# Substitutions in a nanobody designed against HicA

The target is the HicA protein of a Chloroflexota bacterium, possibly a single domain of it: MSTLARRQKLYGKISNKRCKNVRFKDICALLEMYDWVLDRIARNSHYIYVHQDYEGIVNIPRPHDSPNVKLPYCRNALRAIQEVINDDE

The starting nanobody, numbered sequentially along its chain, was: QVQLQESGGGLVEAGGSLRLSCLGSGLTFGKRNAGWFRQAPGKEREFVASIAGNGRYTNYADSVKGRFTISRDNAKNTVYLQMSSLKPEDTAVYYCAGVDSDYNIVWGQGTQVTVSS

Computed backbone of the complex, before any changes:
Amino acid sequence: MSTLARRQKLYGKISNKRCKNVRFKDICALLEMYDWVLDRIARNSHYIYVHQDYEGIVNIPRPHDSPNVKLPYCRNALRAIQEVINDDE
Amino acid sequence: QVQLQESGGGLVEAGGSLRLSCLGSGLTFGKRNAGWFRQAPGKEREFVASIAGNGRYTNYADSVKGRFTISRDNAKNTVYLQMSSLKPEDTAVYYCAGVDSDYNIVWGQGTQVTVSS
């Protein structure tokens, strides 16, 4: 499967409104596939992502007792990714 | 498993230059985000620079912008930090950072950079 096809499949999975569980590694991989870069790991294992075409940050907390990231963080990441894509077009 | 080995640190006079290297081993290093962090005595480890797995995007701490350049050679599994116009404030242990297949941060052992005035 091509890199683009893997990216689109993962985006589709994570953006699906019926998806209730998003793994930490999947949202991090998606950010990386859209050229977001890990800026730092903040207090309480919060991974801070940046993108050169985006003025803000994306914060993804690494969960301690679950592989899954809480949905509001995932939705915020998707919104930020879409803003970069839309601006690039 | 990703393992990281830094090299290139040393003692340099203010205004000088150094090039740090980070050689990675393991299945995913050459295609993943990598970066440099530093830690001065008595301070928390701080971000210096990062580079996307494909090499197209970089980010820098404000304190090093214009002076430091991060790059990578994925064929050699190596990430570099070219440091110029060094200041005494840049004195720290510099750590290479990568991520493993579960997106855990993997750290190297660190290399000392000391900038004398």

All structures and outcomes here were computed, with binding judged from a modelled interface rather than measured.

## 1. G53L

The first variant replaced a glycine in the binder's CDR2 with leucine. The starting design had no reliable docked position, so the glycine had no known partners. The substitution was predicted to be harmful. The variant could not be placed with confidence either, leaving no contacts to explain why.

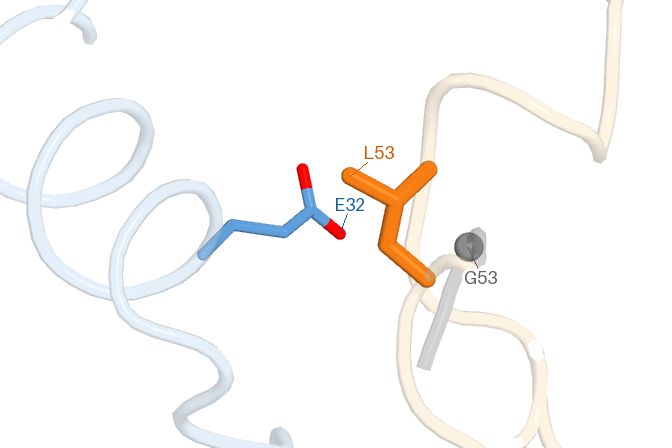
Binder substitution G53L near target E32, with the old side chain gray, the new one orange and target residues blue. In every panel, a dashed line is a polar contact in that particular model; some don't hold up in repeat predictions, and the text doesn't count them.

## 2. N104L

Binder N104, in CDR3 of the starting design, likewise had no assignable contacts. With leucine there, predicted affinity increased, and this variant became the template, the best design so far and the basis for further substitutions. The complex now had a credible pose, with L104 against target R62. Leucine may suit the hydrocarbon portion of that arginine better than a polar amide does.

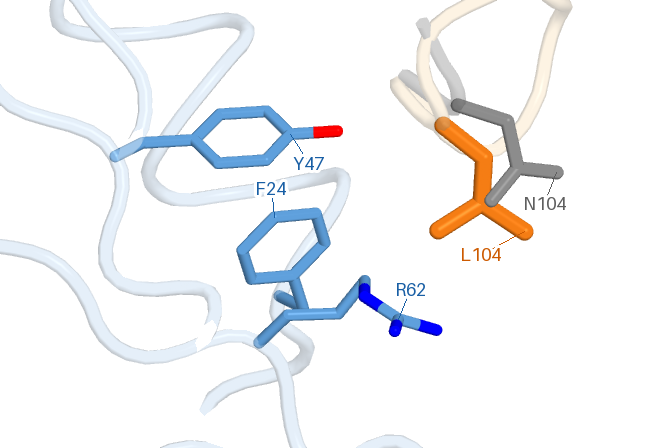
Binder substitution N104L with target F24, Y47 and R62.

## 3. N33S+Y103W

Binder N33, in CDR1, lay against target E32 and V37 and hydrogen-bonded to E32 and the backbone of W36 and L38. Binder Y103, in CDR3, rested on the target's helical K25, C28, A29 and E32, and its backbone bonded to target Y47. The pair was computed to be strongly unfavorable. No dependable pose remained, and this variant alone could not show which substitution was responsible.

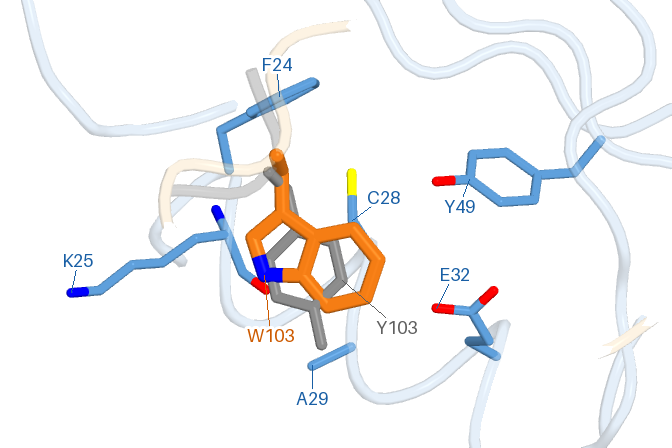
Binder substitution Y103W with target F24, K25, C28, A29, E32 and Y49.

## 4. N33V+Y103F

The same two binder residues, the hydrogen-bonding asparagine and the tyrosine on the helix, became valine and phenylalanine. Together they were predicted to be harmless but no help, and the template stayed.

F103 kept the tyrosine's contacts, suggesting that the hydroxyl was dispensable here. The pose shifted, and V33 lay against target L38 and I41. Binder R32 gained a salt bridge to target E32, and binder Y57 reached target V50, while binder F47, S50 and N54 lost contacts. Gains and losses may have cancelled.

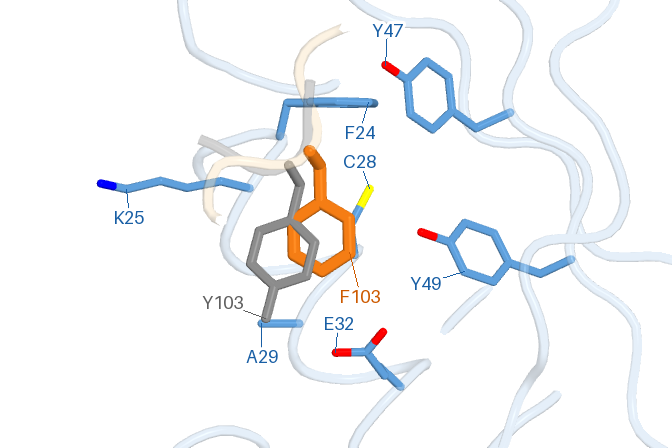
Binder substitution Y103F with target F24, K25, C28, A29, E32, Y47 and Y49.

## 5. N59F+V99S

Binder N59, in CDR2, hydrogen-bonded to target D39 and touched V50, while V99, in CDR3, only grazed target E32 and L38. This variant was inferior by the score. F59 spread over target V37, V50, H51 and Q52, but the bond to D39 was gone, S99 had no steady partner, and binder N33 lost two hydrogen bonds. The added packing perhaps failed to repay those polar losses, though neither substitution was isolated.

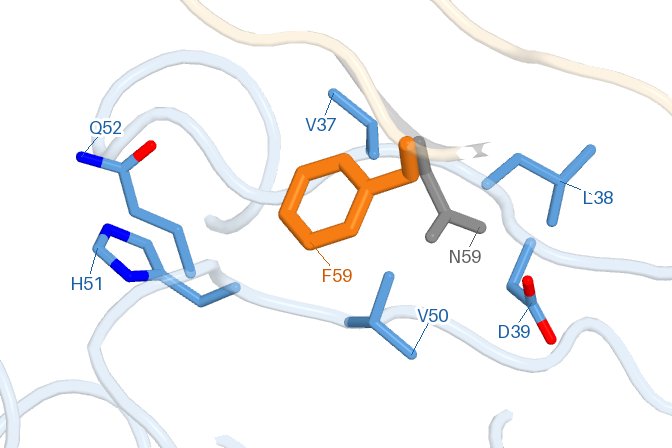
Binder substitution N59F with target V37, L38, D39, V50, H51 and Q52.

## 6. Y103W

Binder Y103, lying on the target helix from K25 to E32, was now changed to tryptophan alone. Predicted affinity decreased sharply, and the model no longer settled on a pose. This substitution was therefore sufficient to account for the third variant's result. The larger ring may not have fitted the way this template docked.

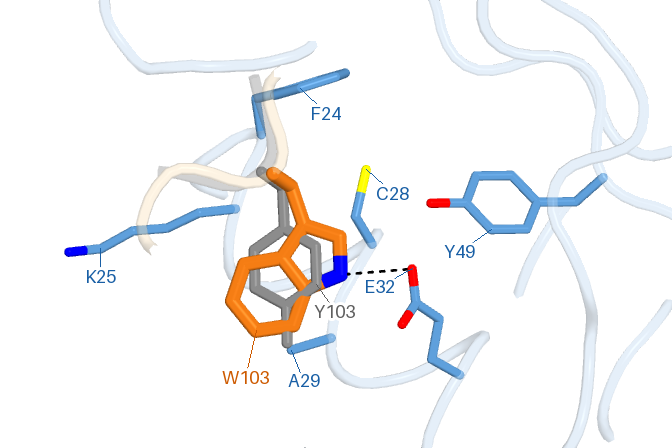
Binder substitution Y103W with target F24, K25, C28, A29, E32 and Y49.

## 7. Y57F

Binder Y57, in CDR2, touched target D35 and Q52. Removing its hydroxyl had an essentially neutral predicted effect, and the substitution was not kept. F57 retained both contacts, so the ring probably did the work, although binder N33 lost its bond to the backbone of target W36.

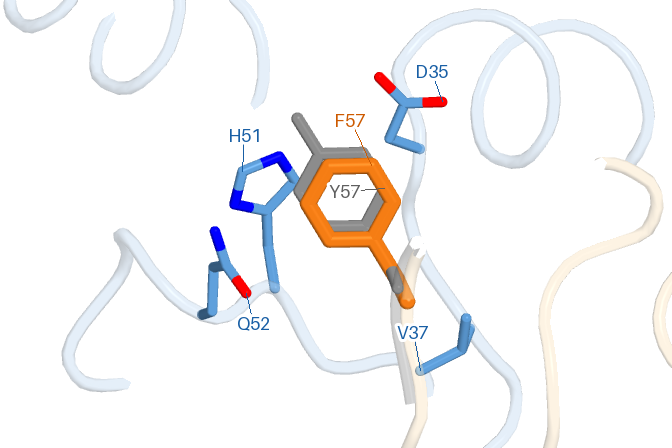
Binder substitution Y57F with target D35, V37, H51 and Q52.

## 8. G30S+N33L

Both substitutions lay in the binder's CDR1, where G30 had no steady contact and N33 hydrogen-bonded to target E32, W36 and L38. The combination was predicted to be helpful and became the template.

S30 also lacked a partner, but L33 lay along target strand residues L38, D39, R40 and I41. The pose shifted much as it had with V33. Binder R32 paired with target E32, and binder Y57 met target V37 and V50, while binder F47, S50 and N54 lost their contacts with target D39, L38 and D35, respectively. Leucine plausibly covered this partly hydrophobic strand better than the shorter valine, although a contribution from G30S could not be excluded.

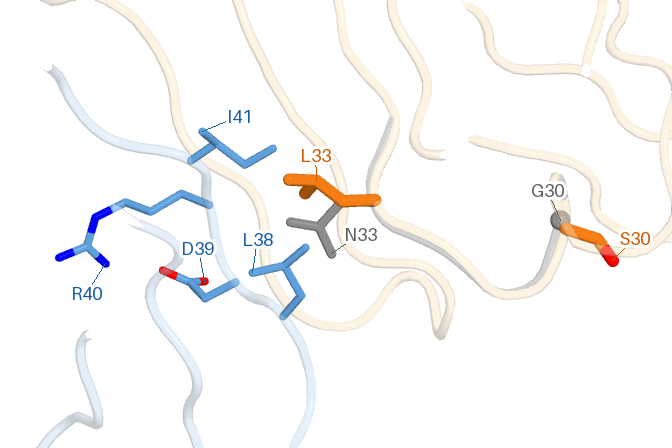
Binder substitutions G30S+N33L with target L38, D39, R40 and I41, the previous binder overlaid on the variant's pose.

## 9. N54S

In the new template, binder N54 of CDR2 leaned on target V37. The predicted effect of serine was negative. S54 made no lasting contact, probably because it was too short to reach the valine.

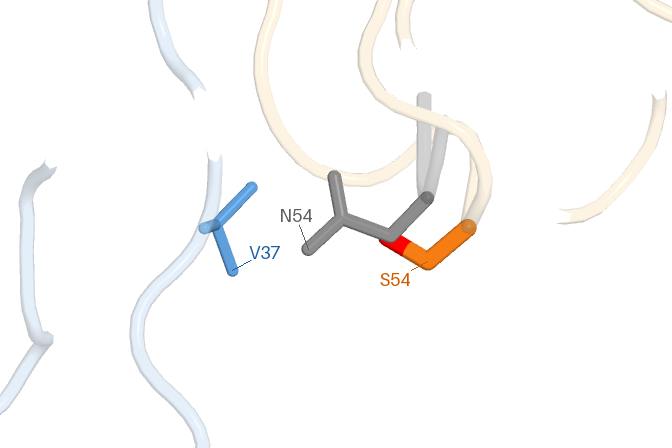
Binder substitution N54S with target V37.

## 10. N59M

Binder N59 now hydrogen-bonded to both the side chain and backbone of target D39. Methionine was computed to be unfavorable. It lay against target R40 but made neither bond. As with the earlier phenylalanine, nonpolar contact seemed a poor exchange for an amide paired with D39.

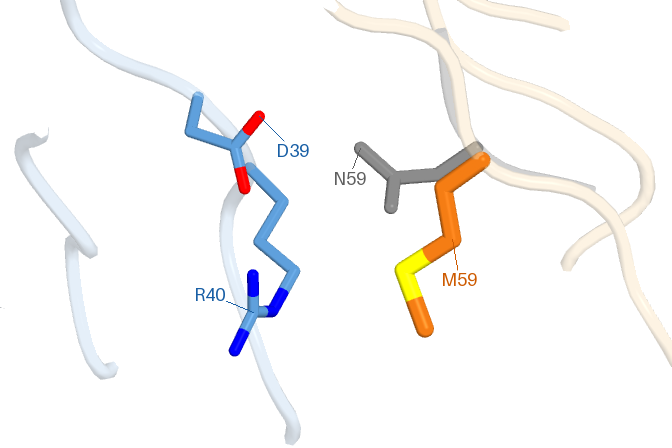
Binder substitution N59M with target D39 and R40.

## 11. A52M+L104R

Binder A52, in CDR2, brushed target V37 and L38, while binder L104 rested on target R62. Changing both was predicted to be very harmful, and no trustworthy pose emerged. Methionine may have crowded the strand, or arginine may have repelled R62, but the two effects could not be separated.

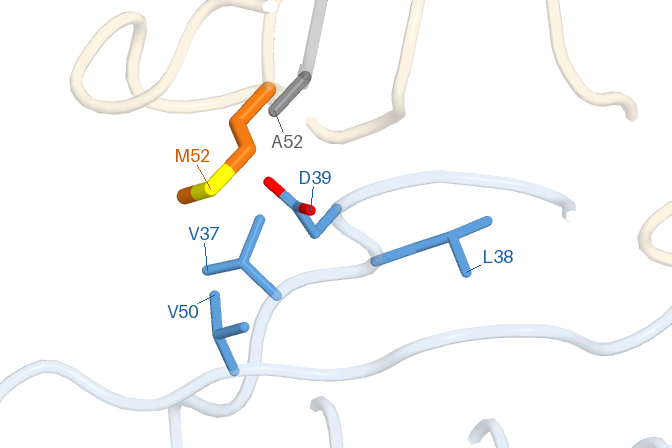
Binder substitution A52M with target V37, L38, D39 and V50.

## 12. A52L

Binder A52, with its light contact on target V37 and L38, was next replaced alone. Leucine made the variant far inferior by the score, again without a reliable pose. Both larger residues tried here accompanied a steep decline, suggesting little spare room. A residue that hardly touches the target does not necessarily border a cavity.

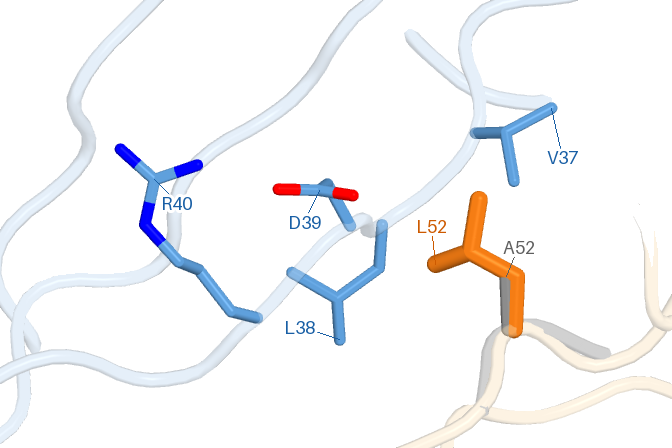
Binder substitution A52L with target V37, L38, D39 and R40, the variant overlaid on the template's pose.

## 13. S50R

Binder S50, in CDR2, made only marginal contact with target D39. With arginine, predicted affinity decreased. R50 formed a salt bridge and a hydrogen bond with D39, but it also sat against the like charge of target R40. Binder Y57 and Y103 gained contacts, whereas L33 lost target I41 and N59 lost the backbone of target D39. Repulsion and disturbed neighbors probably outweighed the salt bridge.

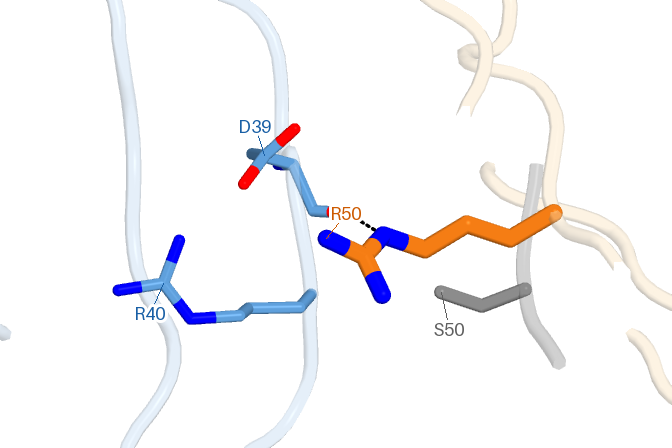
Binder substitution S50R with target D39 and R40.

## 14. I105E

Binder I105, in CDR3, lay against target I41. Glutamate left predicted affinity about unchanged and was not carried forward. E105 still touched I41, and binder Y103 picked up target A29. This contact apparently did not require a fully hydrophobic side chain.

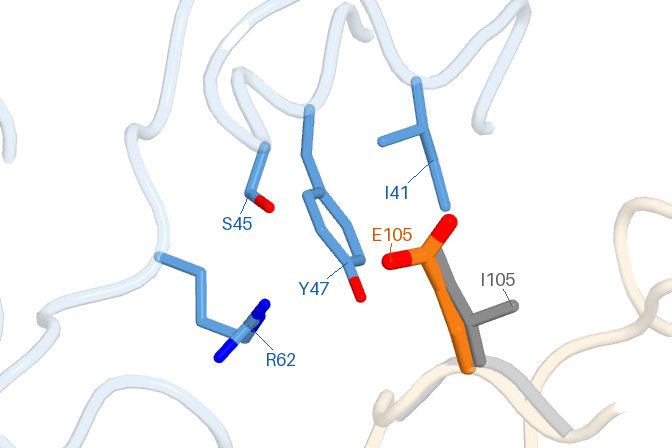
Binder substitution I105E with target I41, S45, Y47 and R62.

## 15. Y103W

Tryptophan was tried again, now on the template carrying G30S+N33L. Here binder Y103 touched target K25, C28 and E32 and hydrogen-bonded to E32 and, through its backbone, Y47. This time the substitution was computed to be favorable, and it joined the template.

W103 kept those interactions, added packing on target F24, A29 and Y47, and gained a hydrogen bond to Y49 and a backbone bond to R62. Binder V99 also met target L38, and the backbone of binder D102 bonded to target R62. The shift in pose that came with the CDR1 substitutions probably let the larger ring fit, so its earlier result had depended on the template.

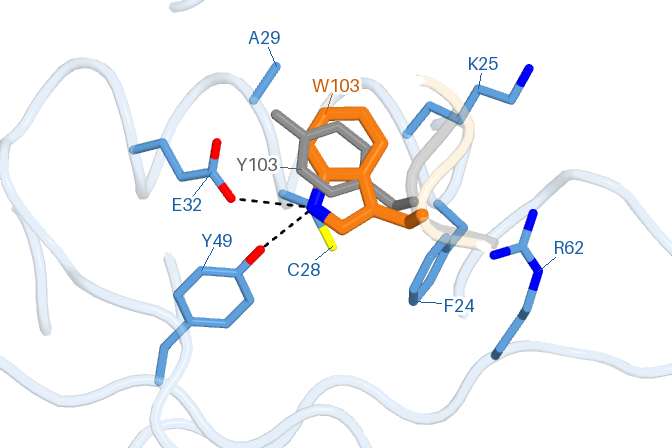
Binder substitution Y103W with target F24, K25, C28, A29, E32, Y49 and R62.

## 16. S50W+R56L

In the binder's CDR2, S50 skimmed target D39, and R56 hydrogen-bonded to target Q52. The predicted effect of the pair was positive, and both were kept.

W50 covered target R40 and I41 and hydrogen-bonded to the I41 backbone, while L56 had no steady partner. Binder N59 gained contact with target R40, and binder R32, L33 and V99 each gave up a packing contact. Tryptophan may have offered reach without arginine's charge conflict, but neither substitution was tested alone.

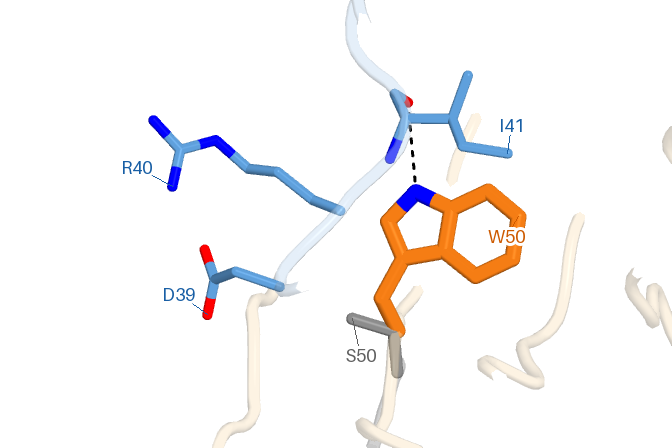
Binder substitution S50W with target D39, R40 and I41.

## The final design and what the predictions favor

The best design carried G30S+N33L+S50W+R56L+Y103W+N104L. It was far superior to the start by the score and had a confidently modelled interface.

Its sequence was: QVQLQESGGGLVEAGGSLRLSCLGSGLTFSKRLAGWFRQAPGKEREFVAWIAGNGLYTNYADSVKGRFTISRDNAKNTVYLQMSSLKPEDTAVYYCAGVDSDWLIVWGQGTQVTVSS

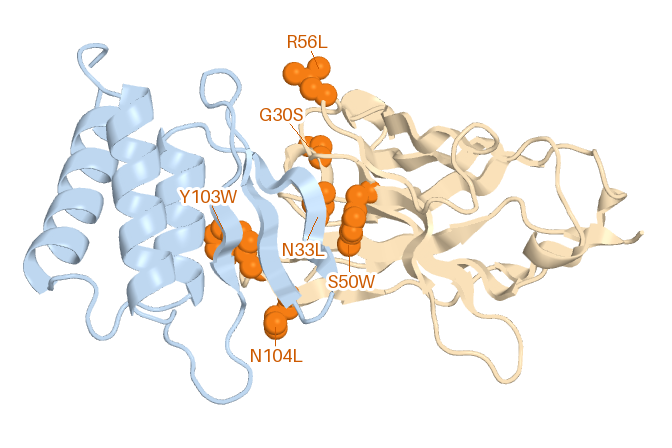
The final complex, with the target pale blue, the binder pale orange and side chains that differ from the start as orange spheres.

On the target helix from K25 to E32, the predictions favored an aromatic residue at binder position 103, with tryptophan preferred only after the pose had shifted. Complementary charges accompanied it, binder D102 pairing with target K25 and binder R32 with target E32, though neither was varied. Leucine at binder position 104 suited target R62.

Along the target strand from V37 to I41, the predictions favored hydrophobic cover from binder L33 and W50, each introduced alongside another substitution. They also favored keeping binder N59 to hydrogen-bond with target D39 and binder N54 to reach target V37. Binder position 57 accepted either tyrosine or phenylalanine in the earlier pose, and position 105 tolerated glutamate.

The changes to avoid, by these predictions, were bulk at binder position 52, a positive charge at position 50 beside target R40, nonpolar replacements for N59 and shortening of N54. Leucine at position 53 was also unfavorable, though it was tried only on the starting design.